# Reading a nanobody interface, change by change

The target is an HTH hxlR-type domain-containing protein from Bacilli.

Target sequence: MKKEYNNRIEVVLDVIGGKWKSHILYHLTSGPTRTGELKRLVTGITQKMLTEQLKELEKDGLVSRKVYNQVPPKVEYSLTEQGESLKKGLKVLCDWGSDYIKHKYPNGEVIVKEDDHI

Starting nanobody, numbered sequentially along the chain: QWQLVESGGGLVQAGGSLRLSCTASGFAFDDFDFGWYRQTAGNEREWVAWIMTDGIPAYADSVKGRFTISRDNAKNTVYLQMNSLKPEDTAVYYCAALDDSKDPSPGNLYWGQGTPVTVSS

Structure prediction before any mutation:
Amino acid sequence: MKKEYNNRIEVVLDVIGGKWKSHILYHLTSGPTRTGELKRLVTGITQKMLTEQLKELEKDGLVSRKVYNQVPPKVEYSLTEQGESLKKGLKVLCDWGSDYIKHKYPNGEVIVKEDDHI
Amino acid sequence: QWQLVESGGGLVQAGGSLRLSCTASGFAFDDFDFGWYRQTAGNEREWVAWIMTDGIPAYADSVKGRFTISRDNAKNTVYLQMNSLKPEDTAVYYCAALDDSKDPSPGNLYWGQGTPVTVSS
């Protein structure tokens, strides 16, 4: 985190900005998710990039990693309380995106493949 | 065809050290979890250590603080550094691999051939 920002949107972009962090957070709103499943859900991400993004999200207090006591070990990522606080904002952005597509491309030129779980 | 080849086993005195290696081929190595199990005669294989695709390790309680697992993705190799060895660590050590997309259960593991380790008193 920087000591100074020009405006509030800069904070949002610094913390959850980019192609991957908001996509990861979107899928984690559905609950605890294994790393391999998360990689499949975040289409196009490499394992290296996923690892780096998850470490940054953990450092920023939005995501936690849990290792289950079983054999072989199971690892899941989930939203923290702070990460959960983003769910309403993500929902507003998803709703805006849906409305944008309907107005800009009314003849079904753009397809969203997944049902919105939020 | 996939292959997991262990090496580095042998005879060592109690308190000594060994480093096991497992070289994998035929896998998309970066997408696999790897680990080590061990087996004594007449018993089921016992989990020892695990290292996930993100490089974070996990250990059985019996080896914590003595064993260190690591991975070198550039060499397609997993290592088990075994320090402060005890006679009860005597076993055949097996490398295991798991596709990170599969449910983490013993039935989904790929297995190496094993490397024997003997710790004498």
């Amino acid at each position: 985190m920087k000591k100074e920002y020009n405006n509030r949107i800069e904070v949002v972009l610094d913390v959850i900005g980019g192609k991957w962090k908001s996509h990861i957070l979107y899928h984690l709103t559905s609950g605890p998710t294994r790393t391999g499943e998360l990689k499949r859900l975040v289409t196009g991400i490499t394992q290296k990039m996923l690892t780096e993004q998850l470490k940054e999200l953990e450092k920023d207090g939005l995501v936690s990693r849990k290792v289950y006591n079983q054999v072989p070990p199971k690892v899941e990522y989930s939203l923290t309380e702070q990460g959960e606080s983003l769910k309403k904002g993500l929902k507003v952005l998803c709703d805006w995106g849906s409305d944008y597509i309907k107005h800009k491309y009314p003849n079904g030129e753009v397809i969203v493949k997944e049902d919105d779980h939020i | 065809q996939w292959q997991l080849v262990e090496s580095g086993g042998g005879l060592v005195q109690a308190g000594g050290s060994l480093r096991l290696s497992c070289t994998a081929s035929g896998f998309a190595f970066d997408d696999f979890d790897f680990g080590w199990y061990r087996q004594t005669a007449g018993n089921e294989r016992e989990w020892v250590a695990w290292i996930m695709t993100d490089g974070i390790p996990a250990y059985a309680d019996s080896v914590k603080g003595r064993f260190t697992i690591s991975r070198d993705n550039a060499k397609n190799t997993v290592y088990l550094q075994m320090n402060s060895l005890k006679p009860e660590d005597t076993a055949v050590y097996y490398c295991a691999a798991l596709d990170d997309s599969k449910d983490p259960s013993p039935g989904n593991l790929y297995w190496g051939q094993g490397t024997p380790v003997t710790v004498s008193s």

Nothing here comes from a binding experiment; every structure and outcome is a prediction.

## 1. D31K

The starting nanobody is our template until a variant outranks it. Its D31, in CDR1, forms a salt bridge with target K39, so what happens when D31K reverses the charge?

Predicted affinity is lower, and K31 cannot be placed reliably. Repulsion between the two lysines is the likely cause.

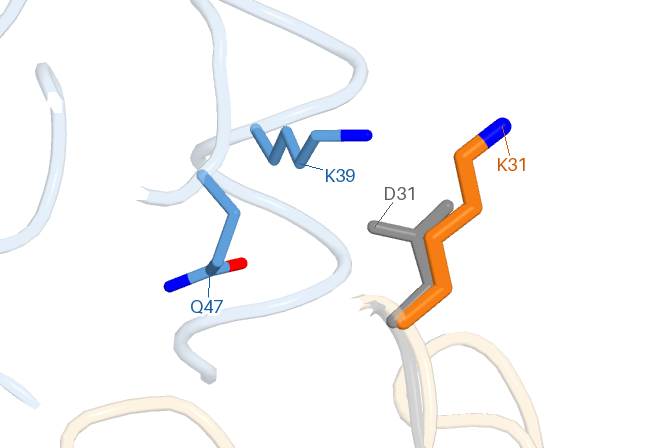
D31K laid onto the template's pose, with the old side chain gray, the new one orange and target K39 and Q47 blue. Here and below, any dashes link polar atoms that lie close in one sampled model; the description keeps to bonds found in a majority of the models.

## 2. D54Q

In CDR2, D54 pairs with the positive charge of target R65. How does the neutral amide of D54Q fare?

It ranks lower, with no dependable pose. Glutamine can form hydrogen bonds, but this site probably favors aspartate's charge or shorter reach.

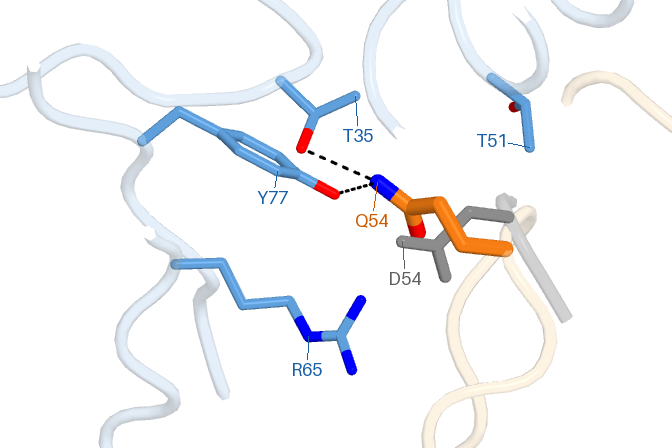
D54Q with target T35, T51, R65 and Y77.

## 3. I56T

Binder I56 rests against that same arginine. What comes of I56T, which brings a smaller side chain with a hydroxyl?

The result is a predicted gain, and this variant becomes the template. T56 hydrogen-bonds to target R65, while binder S101 gains contact with target G36. Either might help in this particular sequence.

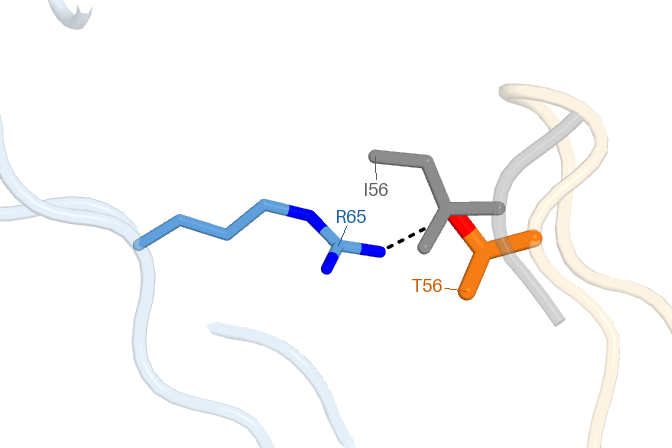
I56T beside target R65.

## 4. W50F

W50 in CDR2 lies against P72 and P73 in a target loop. What does a smaller aromatic ring, W50F, do?

It brings a predicted loss. F50 still meets both prolines, so the contacts alone do not explain it. Prolines stack well on aromatic faces, and tryptophan's broader face may cover them better.

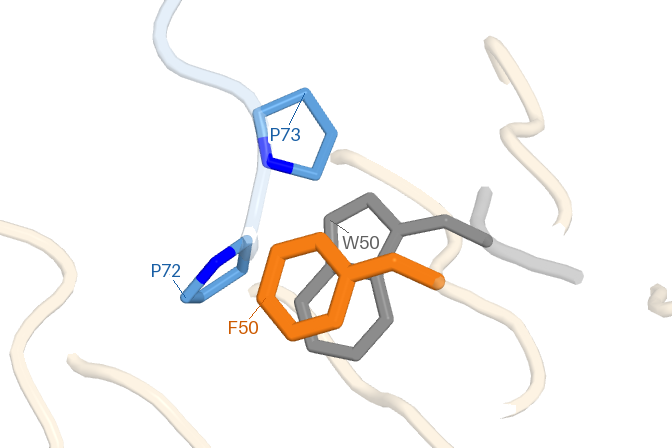
W50F with target P72 and P73.

## 5. M52F

Nearby, binder M52 touches target P73 and V75. Where does M52F rank, with a ring in place of a flexible chain?

It ranks higher and is carried forward. F52 keeps both contacts and adds target V67 and K74, although binder D103 loses a salt bridge with that lysine. The ring probably buries more of this largely nonpolar patch.

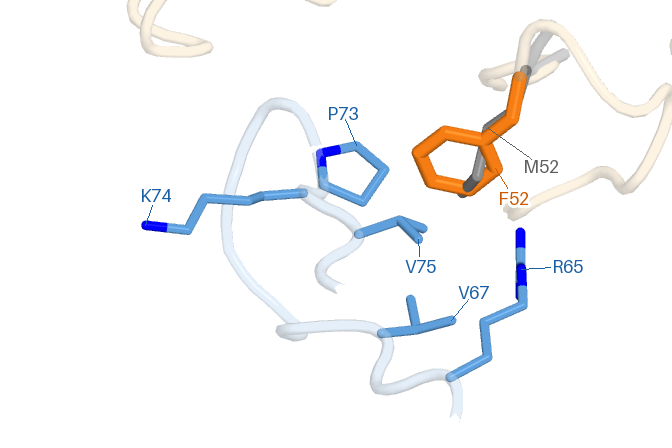
M52F among target R65, V67, P73, K74 and V75.

## 6. D103P

In the new template, D103 of CDR3 forms a salt bridge with target R34. What would you expect from D103P?

Predicted affinity is far lower. P103 only grazes R34, and binder S101 leaves target G36. Binder D100 gains a backbone hydrogen bond to R34 and binder L109 meets target P72, without making up the difference. Besides removing a charge, proline restricts the backbone and may distort CDR3.

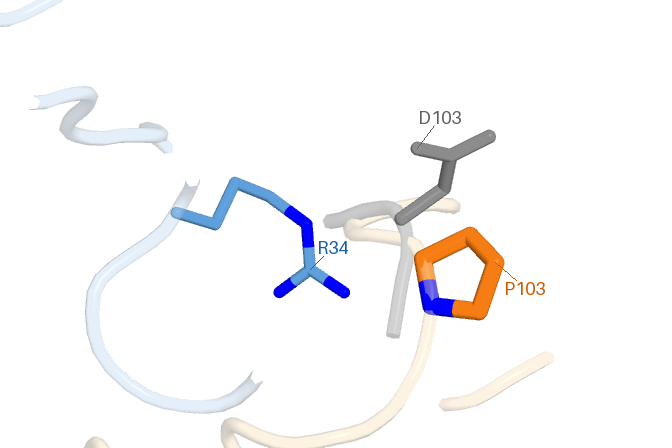
D103P beside target R34.

## 7. T56I

Binder T56 hydrogen-bonds to target R65. With F52 now in place, what does the reversal T56I do?

The ranking is essentially unchanged, so the template keeps threonine. I56 leans on R65, binder D54 gains a hydrogen bond to target Y77, and binder D100 gains a backbone one to target R34, while binder S101 loses target G36. These shifts may offset each other, and threonine's earlier advantage seems to depend on its surroundings.

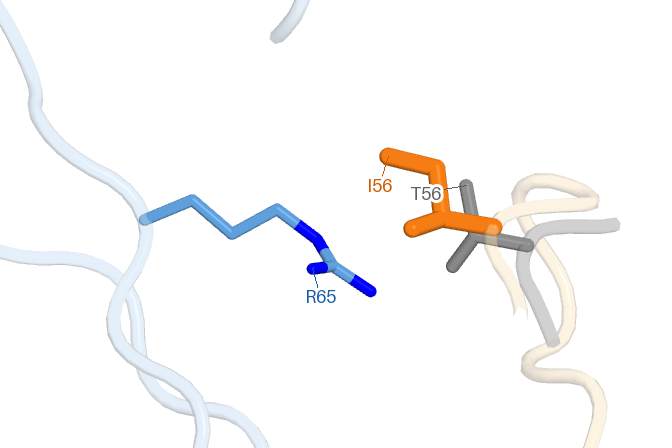
T56I beside target R65.

## 8. L109W

L109 in CDR3 only brushes target P72. What happens when L109W puts a much larger side chain there?

A large predicted loss follows, and the tryptophan's position is uncertain. Perhaps it crowds the target loop or CDR3 itself, since a light contact need not mean spare room.

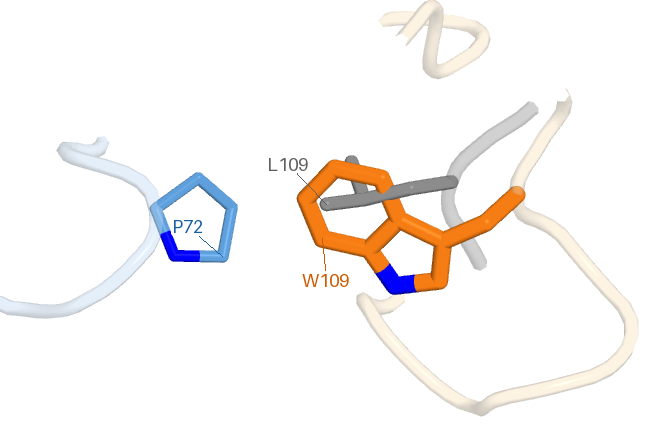
L109W near target P72.

## 9. D31Q

Binder D31 both lies against target K39 and pairs with its charge. What if D31Q makes this position neutral?

The variant ranks lower. Q31 still touches K39, but the salt bridge is gone. Elsewhere, binder D54 gains a hydrogen bond to target Y77, and binder D100 takes over target R34 from D103. Taken with round 1, this suggests that the negative charge at 31 matters.

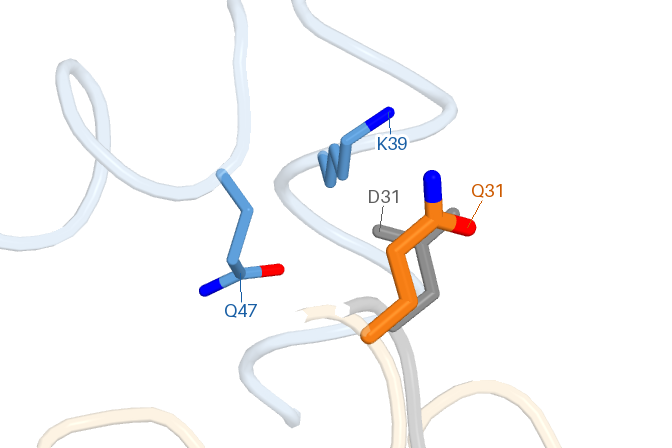
D31Q with target K39 and Q47.

## 10. S101T

S101 in CDR3 touches target G36 and makes a backbone hydrogen bond to target R34. What does the extra methyl group of S101T do?

Predicted affinity stays about level, and serine remains. T101 keeps the G36 contact but loses the hydrogen bond. R34 gains a backbone hydrogen bond from binder D100 and switches its salt bridge from D103 to D100. That arginine seems able to trade partners at little cost.

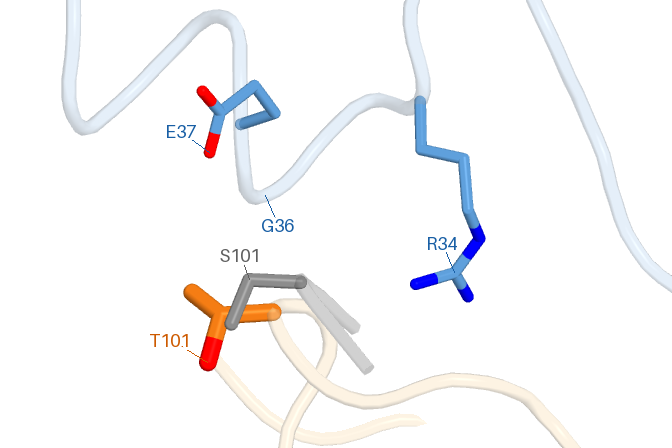
S101T with target R34, G36 and E37.

## 11. P104M

P104 in CDR3 sits against target P72 and K74. How does P104M, still nonpolar but longer and more flexible, compare?

It ranks far lower, and no trustworthy pose emerges. Proline may both fit the target surface and hold CDR3 in shape, a pair of jobs that methionine would struggle to do.

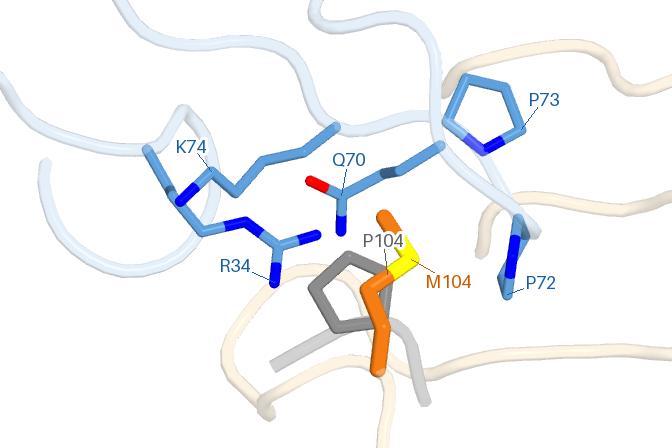
P104M with target R34, Q70, P72, P73 and K74.

## 12. F52L

Binder F52 spans target V67, P73, K74 and V75. What follows when F52L exchanges its ring for a branched chain?

Predicted affinity is lower. L52 reaches only V75, while binder D103 moves from target R34 to K74 and binder D100 gains a backbone hydrogen bond to R34. With leucine and methionine both trailing phenylalanine, broad coverage appears to count for more than hydrophobicity alone.

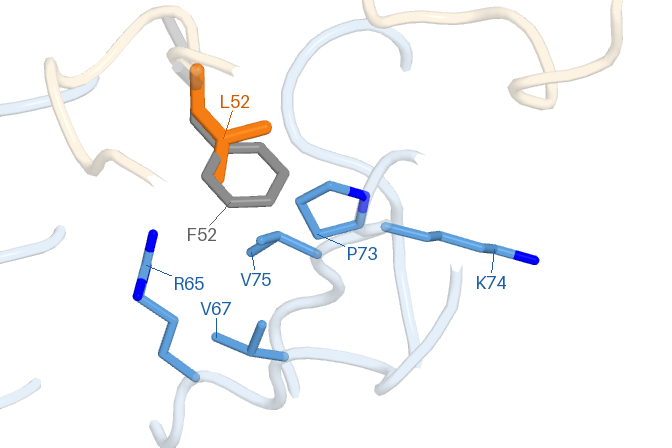
F52L among target R65, V67, P73, K74 and V75.

## 13. D31K/P104L

Binder D31 pairs with target K39, and binder P104 contacts target P72 and K74. What does D31K/P104L do?

It gives a large predicted loss, with neither new residue reliably placed. D31K was unfavorable alone, and leucine may share methionine's difficulty at 104, but this pair cannot tell us how much each contributes.

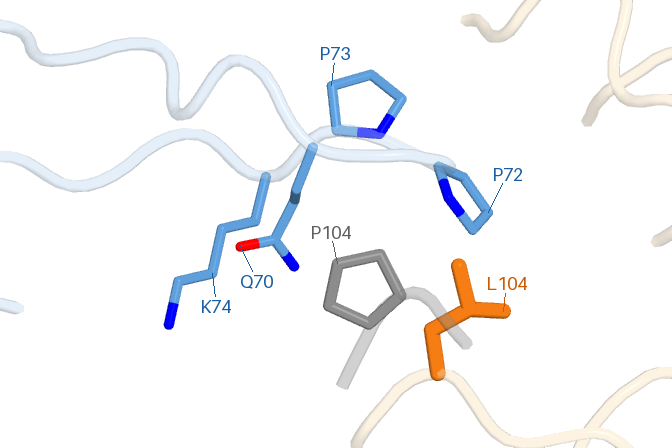
P104L with target Q70, P72, P73 and K74.

## 14. T56I/D100T

Binder T56 hydrogen-bonds to target R65, while D100 in CDR3 touches target G36 and hydrogen-bonds to its backbone. How does T56I/D100T fare?

Predicted affinity is higher, and both changes enter the template. I56 rests on R65, and T100 makes a backbone hydrogen bond to target R34. Binder D54 gains a hydrogen bond to target Y77, binder P104 gains a backbone one to target Q70, and binder S101 draws away from G36.

T56I alone made little difference in round 7, which points to D100T, possibly with help from I56. A neutral, branched threonine may settle CDR3 more comfortably against the target.

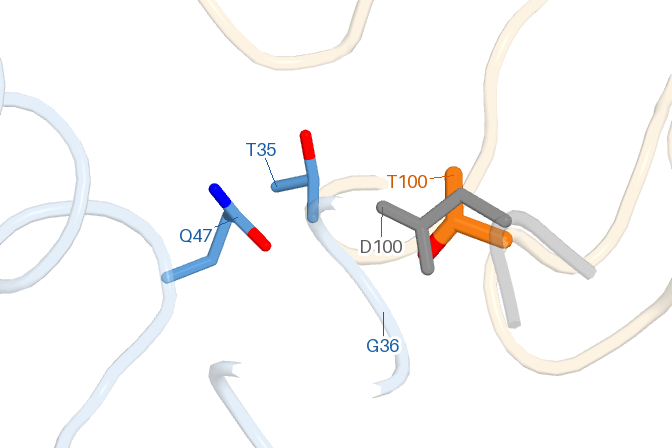
D100T with target T35, G36 and Q47.

## 15. S101T

Binder S101 now only skims target R34 and G36. What does S101T do in this setting?

Again there is no clear predicted gain or loss, and the template stands. T101 makes closer contact with G36, which apparently adds little.

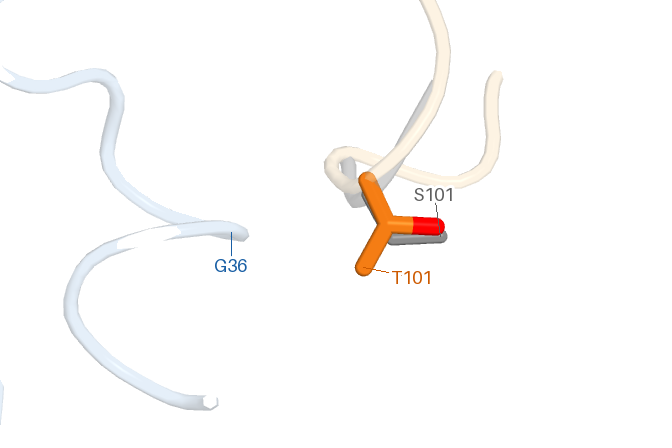
S101T beside target G36.

## 16. I56L

Binder I56 lies against target R65. What happens when I56L moves the side chain's branch point?

The two rank about equally, so isoleucine stays. L56 touches the same arginine, suggesting that exact shape matters little here.

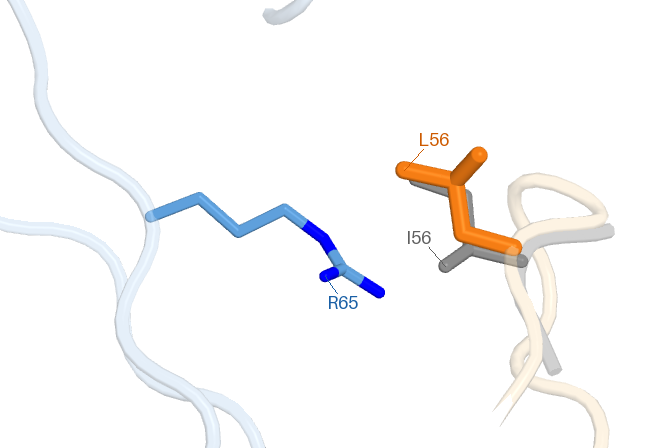
I56L beside target R65.

## What this target wants from a binder

The best design comes from round 14 and ranks far higher than the start. It differs by M52F/D100T, position 56 having returned to isoleucine.

Final sequence: QWQLVESGGGLVQAGGSLRLSCTASGFAFDDFDFGWYRQTAGNEREWVAWIFTDGIPAYADSVKGRFTISRDNAKNTVYLQMNSLKPEDTAVYYCAALDTSKDPSPGNLYWGQGTPVTVSS

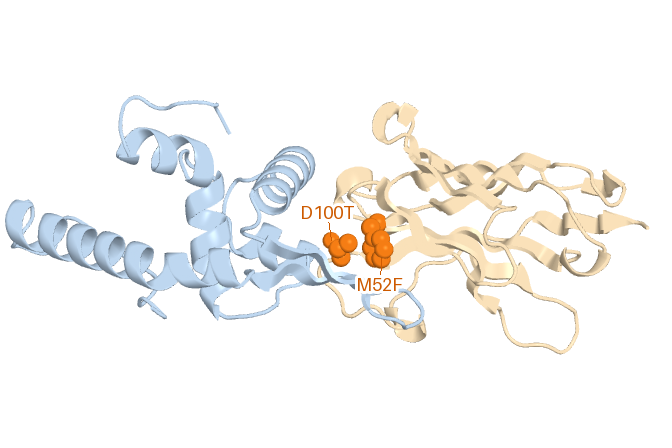
The final complex, with the target pale blue, the binder pale orange and side chains that differ from the start as orange spheres.

The predictions favor broad aromatic side chains, binder W50 and F52, over the target's P72–P73 loop and the neighboring V67 and V75. Framework Y37 and W47 also meet this loop, though neither was varied. Around that patch, aspartates are preferred at binder 31 and 54, facing target K39 and R65.

In CDR3, the predictions favor keeping P104 and placing threonine at 100, at least alongside I56. The loop holds target R34 through backbone hydrogen bonds and a salt bridge from D103. Binder 56 is more forgiving, accepting isoleucine, threonine or leucine once F52 is present, and 101 takes serine or threonine.

The changes to avoid, on these predictions, are removing the charge at binder 31 or 54, shrinking 50 or 52 and, above all, putting proline at 103, replacing it at 104 or introducing tryptophan at 109.